Mutating a nanobody against a DUF7053 domain-containing protein from Hypocreomycetidae

Target sequence: MSMFNTTAELQHKTPIPAGIPPSRGIELLRNHEFFIQCDPHMIKYELTATSSPEPTIPEERQQVATAPPKCYHVTDKVHALPAGLWDSDIKSTYEFIDIEKGVFVRIRSPMSTTMETIWQIQEAEDGSYELVEDIVIKCSRLLVGVVKNTCEAGWQGIHEKMVAKLQEA

Starting nanobody, numbered sequentially along the chain: QVQLQESGGGLVQAGGSLRLSCVASGRILDLYIDVWFRQAPGKERKFVAAINDDRTKLAESVKGRFTISRDNAKNTVHLQMNSLKPEDTAVYYCHSVLLFGGVHYWGKGTQVTVSS

Modelled complex:
């Protein structure tokens, strides 16, 4: 296989406060537009035609689609140099596939970077619930450190927005 | 991994011109922002110019005198410096930033000295 591409895996978990039914978490994860809006760098998005070929969940992830896929074009603004010296727009495609306990999302970004993430509400050993994000990154070996660092810098803020939304009446 | 090597520096009289080059090796993709910074002795590093495939940007102090360009086929970035002033005396550094802004590469610098 190509020496230029690599795969990396990350996992993030956030406790869900007691008293919130897991079904509310699952419904939130399936709210694709809210999901997109959780990214603080996003400046616009639009629903698009379903990708061709139709998106599927990789078989090894052991998840079953519960609805047809929905796809979006999403634009982020990146501050490549400090003090506003250089800002860039990054266009990505988001492919959402709802699953039993949440959502699968594939984000296709420039430079052949793909993130395939399962977001689920799972029961912990103590009976409480957690928001769980299982990420598979596929990209160039030269980029994997940057992509992982970006994920590690941003995940807590995204999870905080989701939990805050669940706590609203 | 990207390595940057500057050339074209030297001594020039005020009003003269120099052309700096920066050769980048190890690039896989064309999604870099290439930047020139300069640093005078005892001063902080200052932005001079930046370029990608879509646009350029120049510091106000060099507009009308400096031009930035690049040749992606040769992985080379140029800084054309005209109407040079003694205030332009500095070490000039080539800098590259990958599209997402997380990976920064620096050259070792080339000295430009402008005599009056």
């Amino acid at each position: 296989m190509s020496m230029f591409n690599t795969t990396a895996e990350l996992q993030h978990k956030t406790p869900i406060p007691a008293g919130i039914p897991p079904s509310r978490g699952i419904e939130l994860l399936r709210n694709h537009e809210f999901f997109i809006q959780c990214d603080p760098h996003m400046i616009k998005y639009e629903l698009t035609a379903t990708s061709s070929p139709e998106p599927t969940i990789p078989e090894e992830r052991q998840q079953v689609a519960t609805a047809p896929p929905k796809c979006y074009h999403v634009t982020d603004k990146v501050h490549a140099l400090p003090a506003g010296l250089w800002d860039s727009d990054i266009k990505s495609t988001y492919e959402f596939i709802d699953i039993e306990k949440g959502v699968f999302v594939r984000i296709r970004s420039p430079m052949s970077t793909t993130m395939e993430t399962i977001w689920q509400i799972q029961e912990a050993e103590d009976g409480s619930y957690e928001l769980v994000e299982d990420i598979v990154i596929k990209c160039s070996r030269l980029l994997v450190g940057v992509v992982k660092n970006t994920c590690e810098a941003g995940w807590q803020g995204i999870h905080e927005k989701m939990v805050a939304k669940l706590q609203e009446a | 991994q990207v390595q940057l090597q500057e050339s074209g520096g030297g001594l020039v009289q005020a009003g003269g011109s120099l052309r700096l080059s920066c050769v980048a090796s190890g690039r896989i993709l064309d999604l870099y922002i290439d930047v020139w910074f300069r640093q005078a002795p005892g001063k902080e590093r200052k932005f001079v110019a930046a370029i990608n495939d879509d646009r350029t940007k120049l510091a106000e102090s060099v507009k009308g005198r400096f031009t930035i360009s690049r040749d992606n086929a040769k992985n080379t970035v140029h800084l054309q410096m005209n109407s040079l002033k003694p205030e332009d005396t500095a070490v000039y550094y080539c800098h590259s930033v990958l599209l997402f802004g997380g990976v920064h590469y620096w050259g070792k610098g080339t000295q430009v000295t402008v005599s009056s």

All structures and binding outcomes here come from computation, and none has been measured.

Step 1. What happens when the binder's CDR1 changes from L to G at position 31? Prediction: binding is improved. L31 rested against target M111, while glycine keeps no steady contact. However, binder L29 now reaches target L142 and L143, and binder L99 reaches target V78, so glycine may let the loops settle differently. This design becomes the current lead.

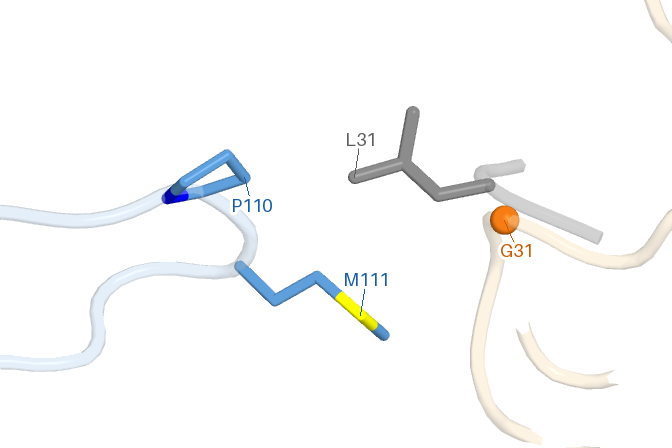
L to G at position 31 near target P110 and M111, with the old side chain gray, the new orange and the target blue. In every panel, a dashed line is a polar contact in that particular model; only those that persist from model to model count as bonds in the text.

Step 2. Does I to L at position 33, also in CDR1, make a difference? Prediction: it is expected to help. Isoleucine touched target W86, and leucine adds target L81, probably because its branching suits this hydrophobic patch. Although binder L99 loses its contacts with target V78, S88 and I90, the mutation is carried forward.

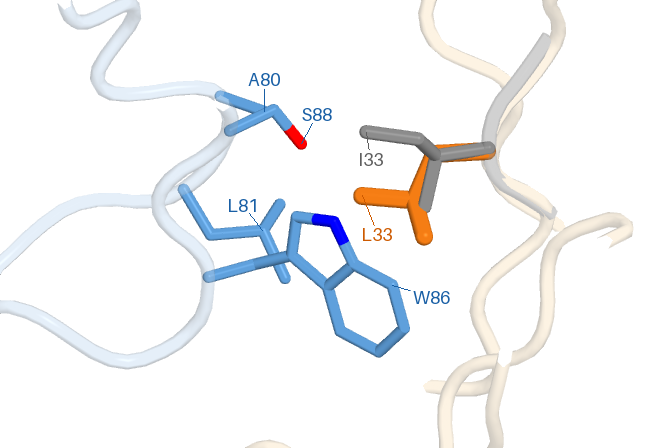
I to L at position 33, beside target L81 and W86.

Step 3. How does the current lead respond to R to Y at position 55 in CDR2, with F to L at position 100 in CDR3? Prediction: binding is reduced. Tyrosine stays against target W86 but lacks arginine's hydrogen bond to the target D87 backbone. F100 spanned target S109, P110, M111, T113, L143 and V147, of which leucine retains only T113. Either loss could be responsible, and both mutations are dropped.

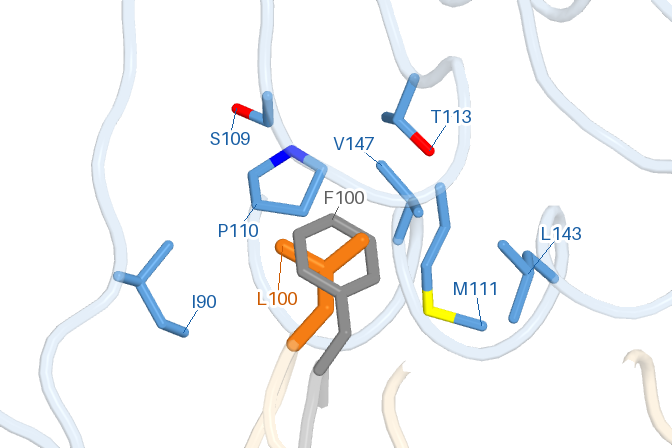
F to L at position 100, among target S109, P110, M111 and T113.

Step 4. What about K to R at position 57 in CDR2, with F to V at position 100? Prediction: the pair is harmful. Arginine preserves lysine's contacts and adds a hydrogen bond to the target G84 backbone, while valine reaches only target M111. The missing ring is a plausible cause, though not an isolated one, and the current lead stands.

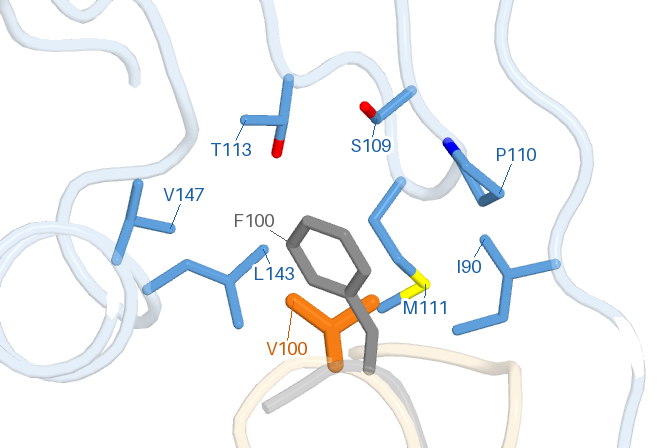
F to V at position 100, near target P110, M111 and T113.

Step 5. Does T to R at position 56 in CDR2 matter? Prediction: binding is essentially unchanged. Both side chains merely graze target W86, so the new charge seems to have little to engage. The current lead keeps threonine.

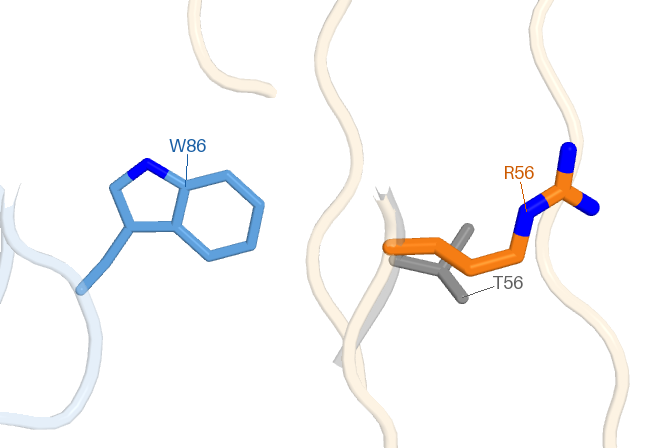
T to R at position 56, near target W86.

Step 6. What follows from N to T at position 52 in CDR2, with L to H at position 99 in CDR3? Prediction: together they are expected to hurt. Threonine lies against target W86 as asparagine did. Histidine replaces a loosely engaged leucine, meeting target I90 and P110 and forming a backbone hydrogen bond with target S88. Yet binder F100 loses target S109 and T113, which may offset those gains. Neither mutation is kept.

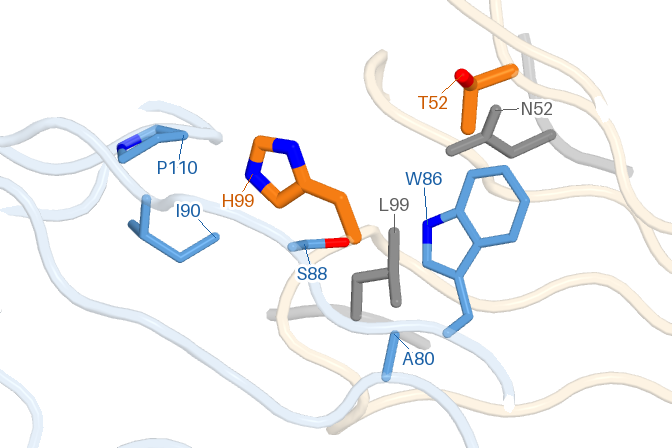
N to T at position 52 and L to H at position 99, around target W86, S88, I90 and P110.

Step 7. How does V to I at position 35 in CDR1 fare alongside K to L at position 57? Prediction: binding is greatly reduced. Previously, V35 touched target L81 and K57 hydrogen-bonded to the target L85 backbone, which a leucine side chain cannot do. The mutant yields no reliable modelled complex, so the cause stays uncertain, and it is discarded.

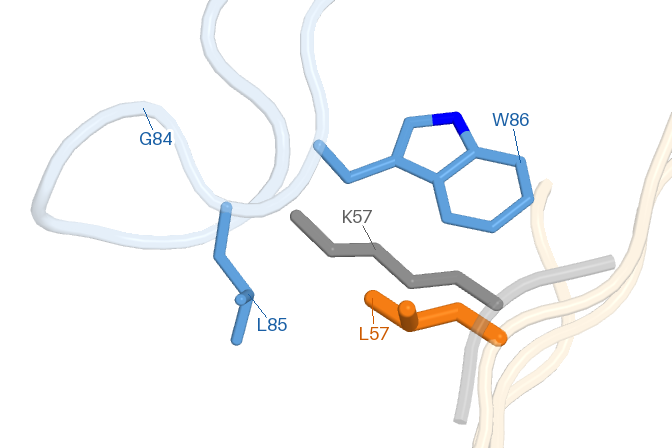
K to L at position 57, with target G84, L85 and W86.

Step 8. What comes of N to Q at position 52, with G to L at position 101 in CDR3? Prediction: binding is greatly improved. The longer glutamine adds a hydrogen bond to target W86. Where glycine hardly met the target, leucine nestles against helical target residues V146, V147 and T150, presumably burying hydrophobic surface. Binder I28 and Y32 also gain target M111. Credit cannot be divided, and both mutations enter the current lead.

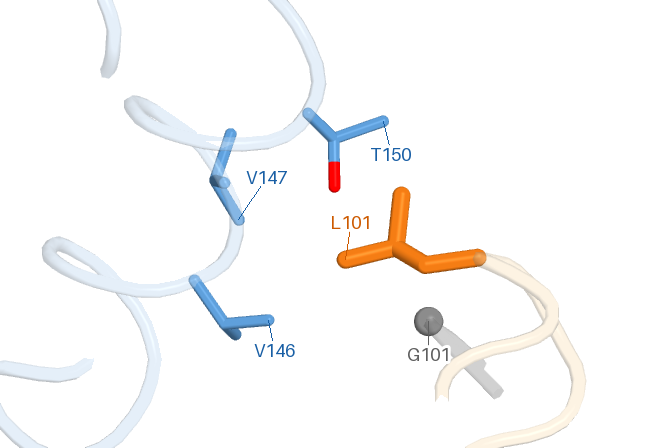
G to L at position 101, beside target V146, V147 and T150.

Step 9. What is the effect of L to H at position 98 in CDR3? Prediction: it is very harmful. Leucine sat among target M111, L143 and V146, whereas histidine only brushes M111. A polar ring appears ill suited to this greasy cluster, so leucine stays.

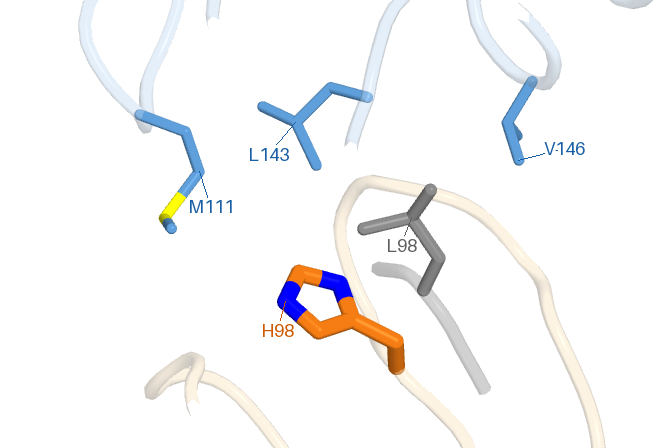
L to H at position 98, by target M111, L143 and V146.

Step 10. How about I to A at position 28 in CDR1? Prediction: the change is harmless. Isoleucine contacted target M111, S140 and L143, while alanine just skims target M111 and L142. Those isoleucine contacts therefore seem dispensable, but with no gain the current lead is retained.

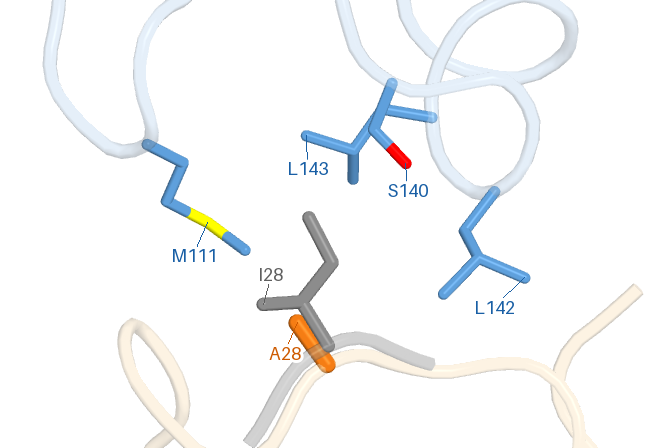
I to A at position 28, near target M111, S140, L142 and L143.

Step 11. What does L to D at position 98 do? Prediction: it is expected to hurt badly. Aspartate keeps target M111 but loses L143 and V146, and placing a charge among nonpolar residues is probably costly. Like histidine, it is rejected, which suggests that this site needs a hydrophobic side chain.

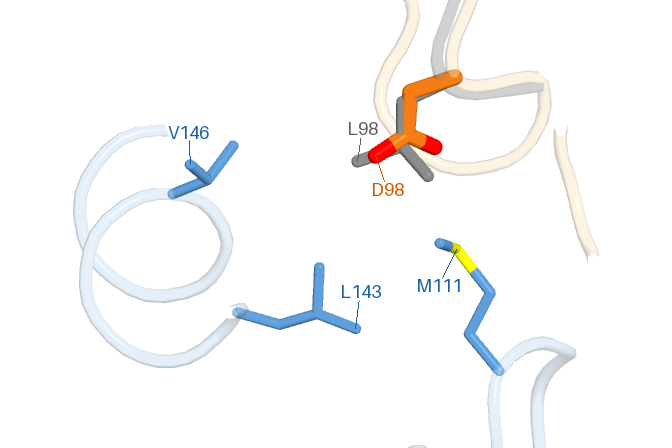
L to D at position 98, by target M111, L143 and V146.

Step 12. What if L becomes W at position 33? Prediction: binding is sharply reduced. Tryptophan touches target V78, H79, A80, D87 and S88 but gives up L81 and W86, and binder F47 loses target L85. The ring seems too bulky for leucine's niche, and its wider contact does not compensate. Leucine remains.

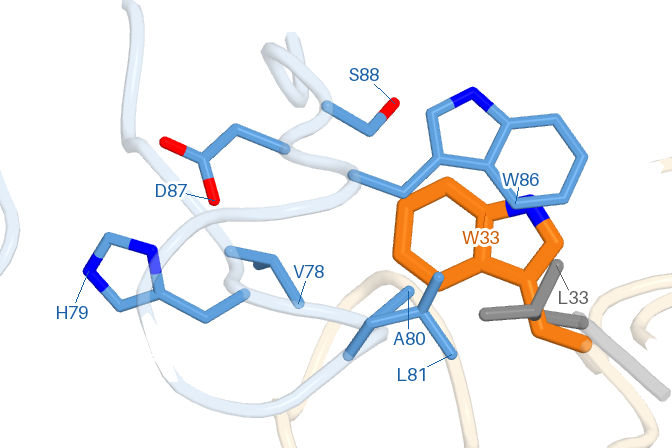
L to W at position 33, among target V78, A80, L81, W86 and S88.

Step 13. How do A to W at position 50 and Q to W at position 52, both in CDR2, affect the design? Prediction: they are very harmful together. Like alanine, W50 meets target W86, and it adds target L81 and a hydrogen bond to the target L85 backbone. However, binder K57 loses its bond to that backbone, and W52 lacks glutamine's bond to target W86. Crowding may be the reason, and the pair is dropped.

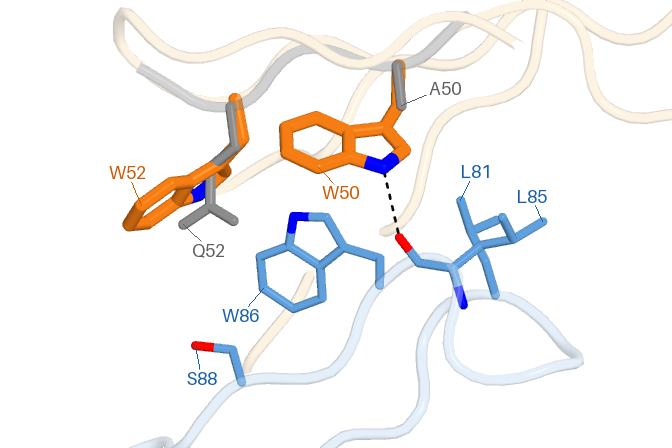
A to W at position 50 and Q to W at position 52, around target L81, L85 and W86.

Step 14. Where does F to D at position 100 lead? Prediction: binding is reduced. Phenylalanine covered target I90, S109, P110, M111 and T113, while aspartate holds only I90. This single mutation supports what steps 3 and 4 suggested, that a broad ring suits this surface. F100 stays.

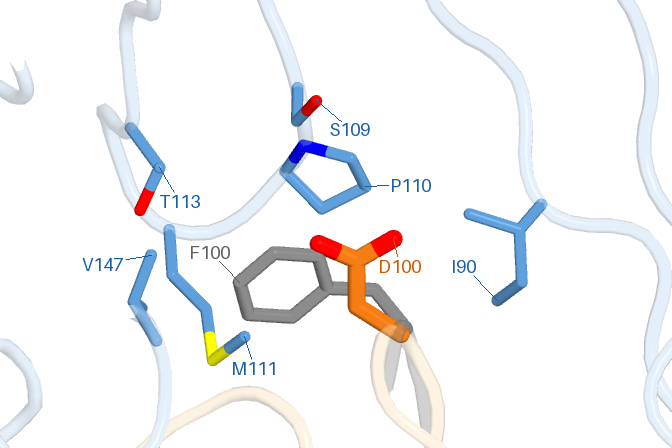
F to D at position 100, near target I90, P110, M111 and T113.

Step 15. What results from D to S at position 30 in CDR1, with L to F at position 101? Prediction: the combination is expected to hurt. Position 30 scarcely reaches target M111 either way. F101 keeps leucine's contacts and adds target M111, but binder F100 loses target M111 and T113. The neighboring rings may compete for room, and the current lead is unchanged.

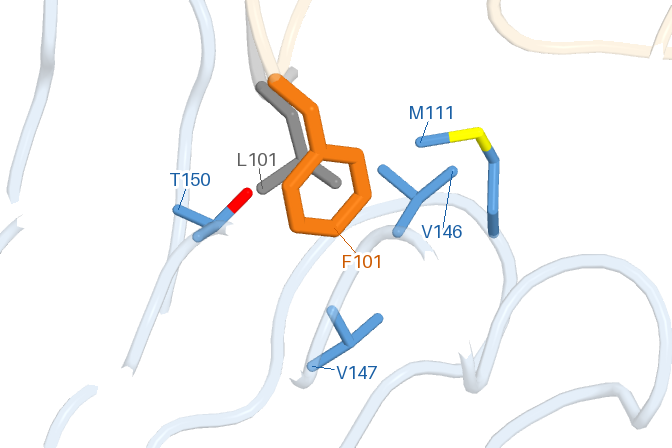
L to F at position 101, beside target M111, V146, V147 and T150.

Step 16. Does R to F at position 27 in CDR1 have consequences? Prediction: binding is greatly reduced. Arginine only grazed target L142, and phenylalanine makes no lasting contact. Binder I28 and Y32 leave target M111, hinting at a loop shift, but the contacts do not explain so large a drop. Arginine is kept.

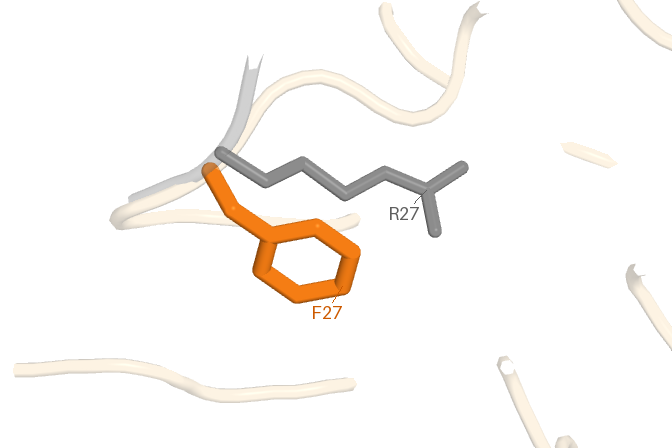
R to F at position 27, with the old binder laid onto the new pose and no target residue close enough to draw.

Step 17. How does L to S at position 33 turn out? Prediction: it is harmful. Serine hydrogen-bonds to target W86 but gives up leucine's nonpolar contact with target L81 and W86. Binder Q52 and K57 also lose their hydrogen bonds. Serine is probably too small and polar here, so leucine stays.

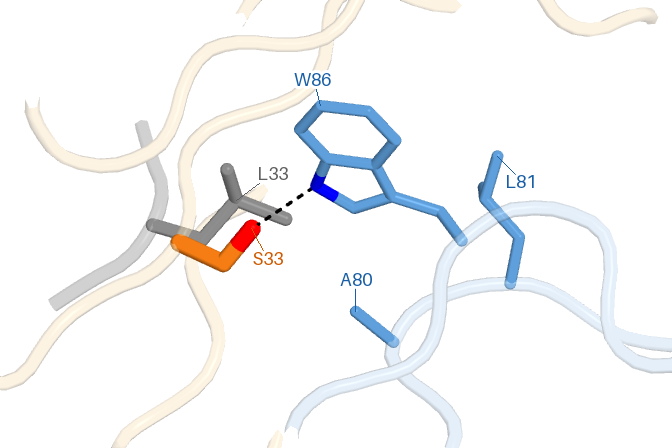
L to S at position 33, near target A80, L81 and W86.

Step 18. What about Q to L at position 52, with L to Y at position 101? Prediction: binding is reduced. L52 touches target W86 but cannot form glutamine's hydrogen bond. Y101 adds target M111 to leucine's contacts, while binder F100 loses target T113, echoing step 15. Either mutation could be at fault, and neither is adopted.

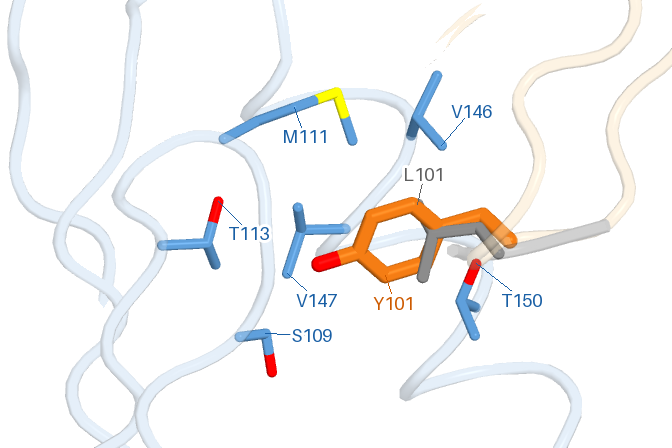
L to Y at position 101, beside target M111, V146, V147 and T150.

The best design overall comes from step 8 and carries G31, L33, Q52 and L101. Its modelled interface is confident, and its predicted binding is greatly improved over the start.

Final sequence: QVQLQESGGGLVQAGGSLRLSCVASGRILDGYLDVWFRQAPGKERKFVAAIQDDRTKLAESVKGRFTISRDNAKNTVHLQMNSLKPEDTAVYYCHSVLLFLGVHYWGKGTQVTVSS

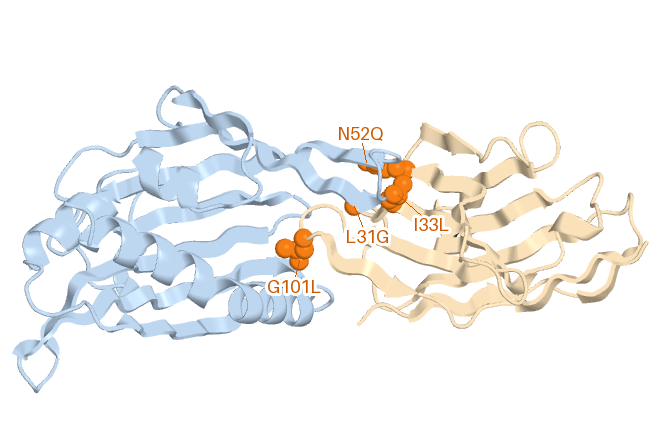
The final complex, with the target pale blue, the binder pale orange and side chains that differ from the start as orange spheres.

The predictions favor a binder that covers two largely hydrophobic areas. Around target L81, L85 and W86, they favor a medium-sized nonpolar side chain at binder position 33, ideally leucine, supported by binder V35, F37, F47 and A50. Binder Q52 and K57 add hydrogen bonds to target W86 and the target L85 backbone, though neither was mutated alone.

Around target M111 and the helix bearing L143, V146, V147 and T150, they favor leucine at binder position 98 and phenylalanine at 100. Leucine is also preferred at 101, although that evidence comes from paired mutations. In CDR1, G31 and R27 are favored despite little direct contact, while binder positions 28 and 56 tolerate the changes tried.

The predictions argue against polar or charged residues at binder position 98, aspartate at 100, tryptophan or serine at 33, phenylalanine at 27 and paired tryptophans at 50 and 52. Extra contacts are not expected to help when they displace a well-fitted neighbor.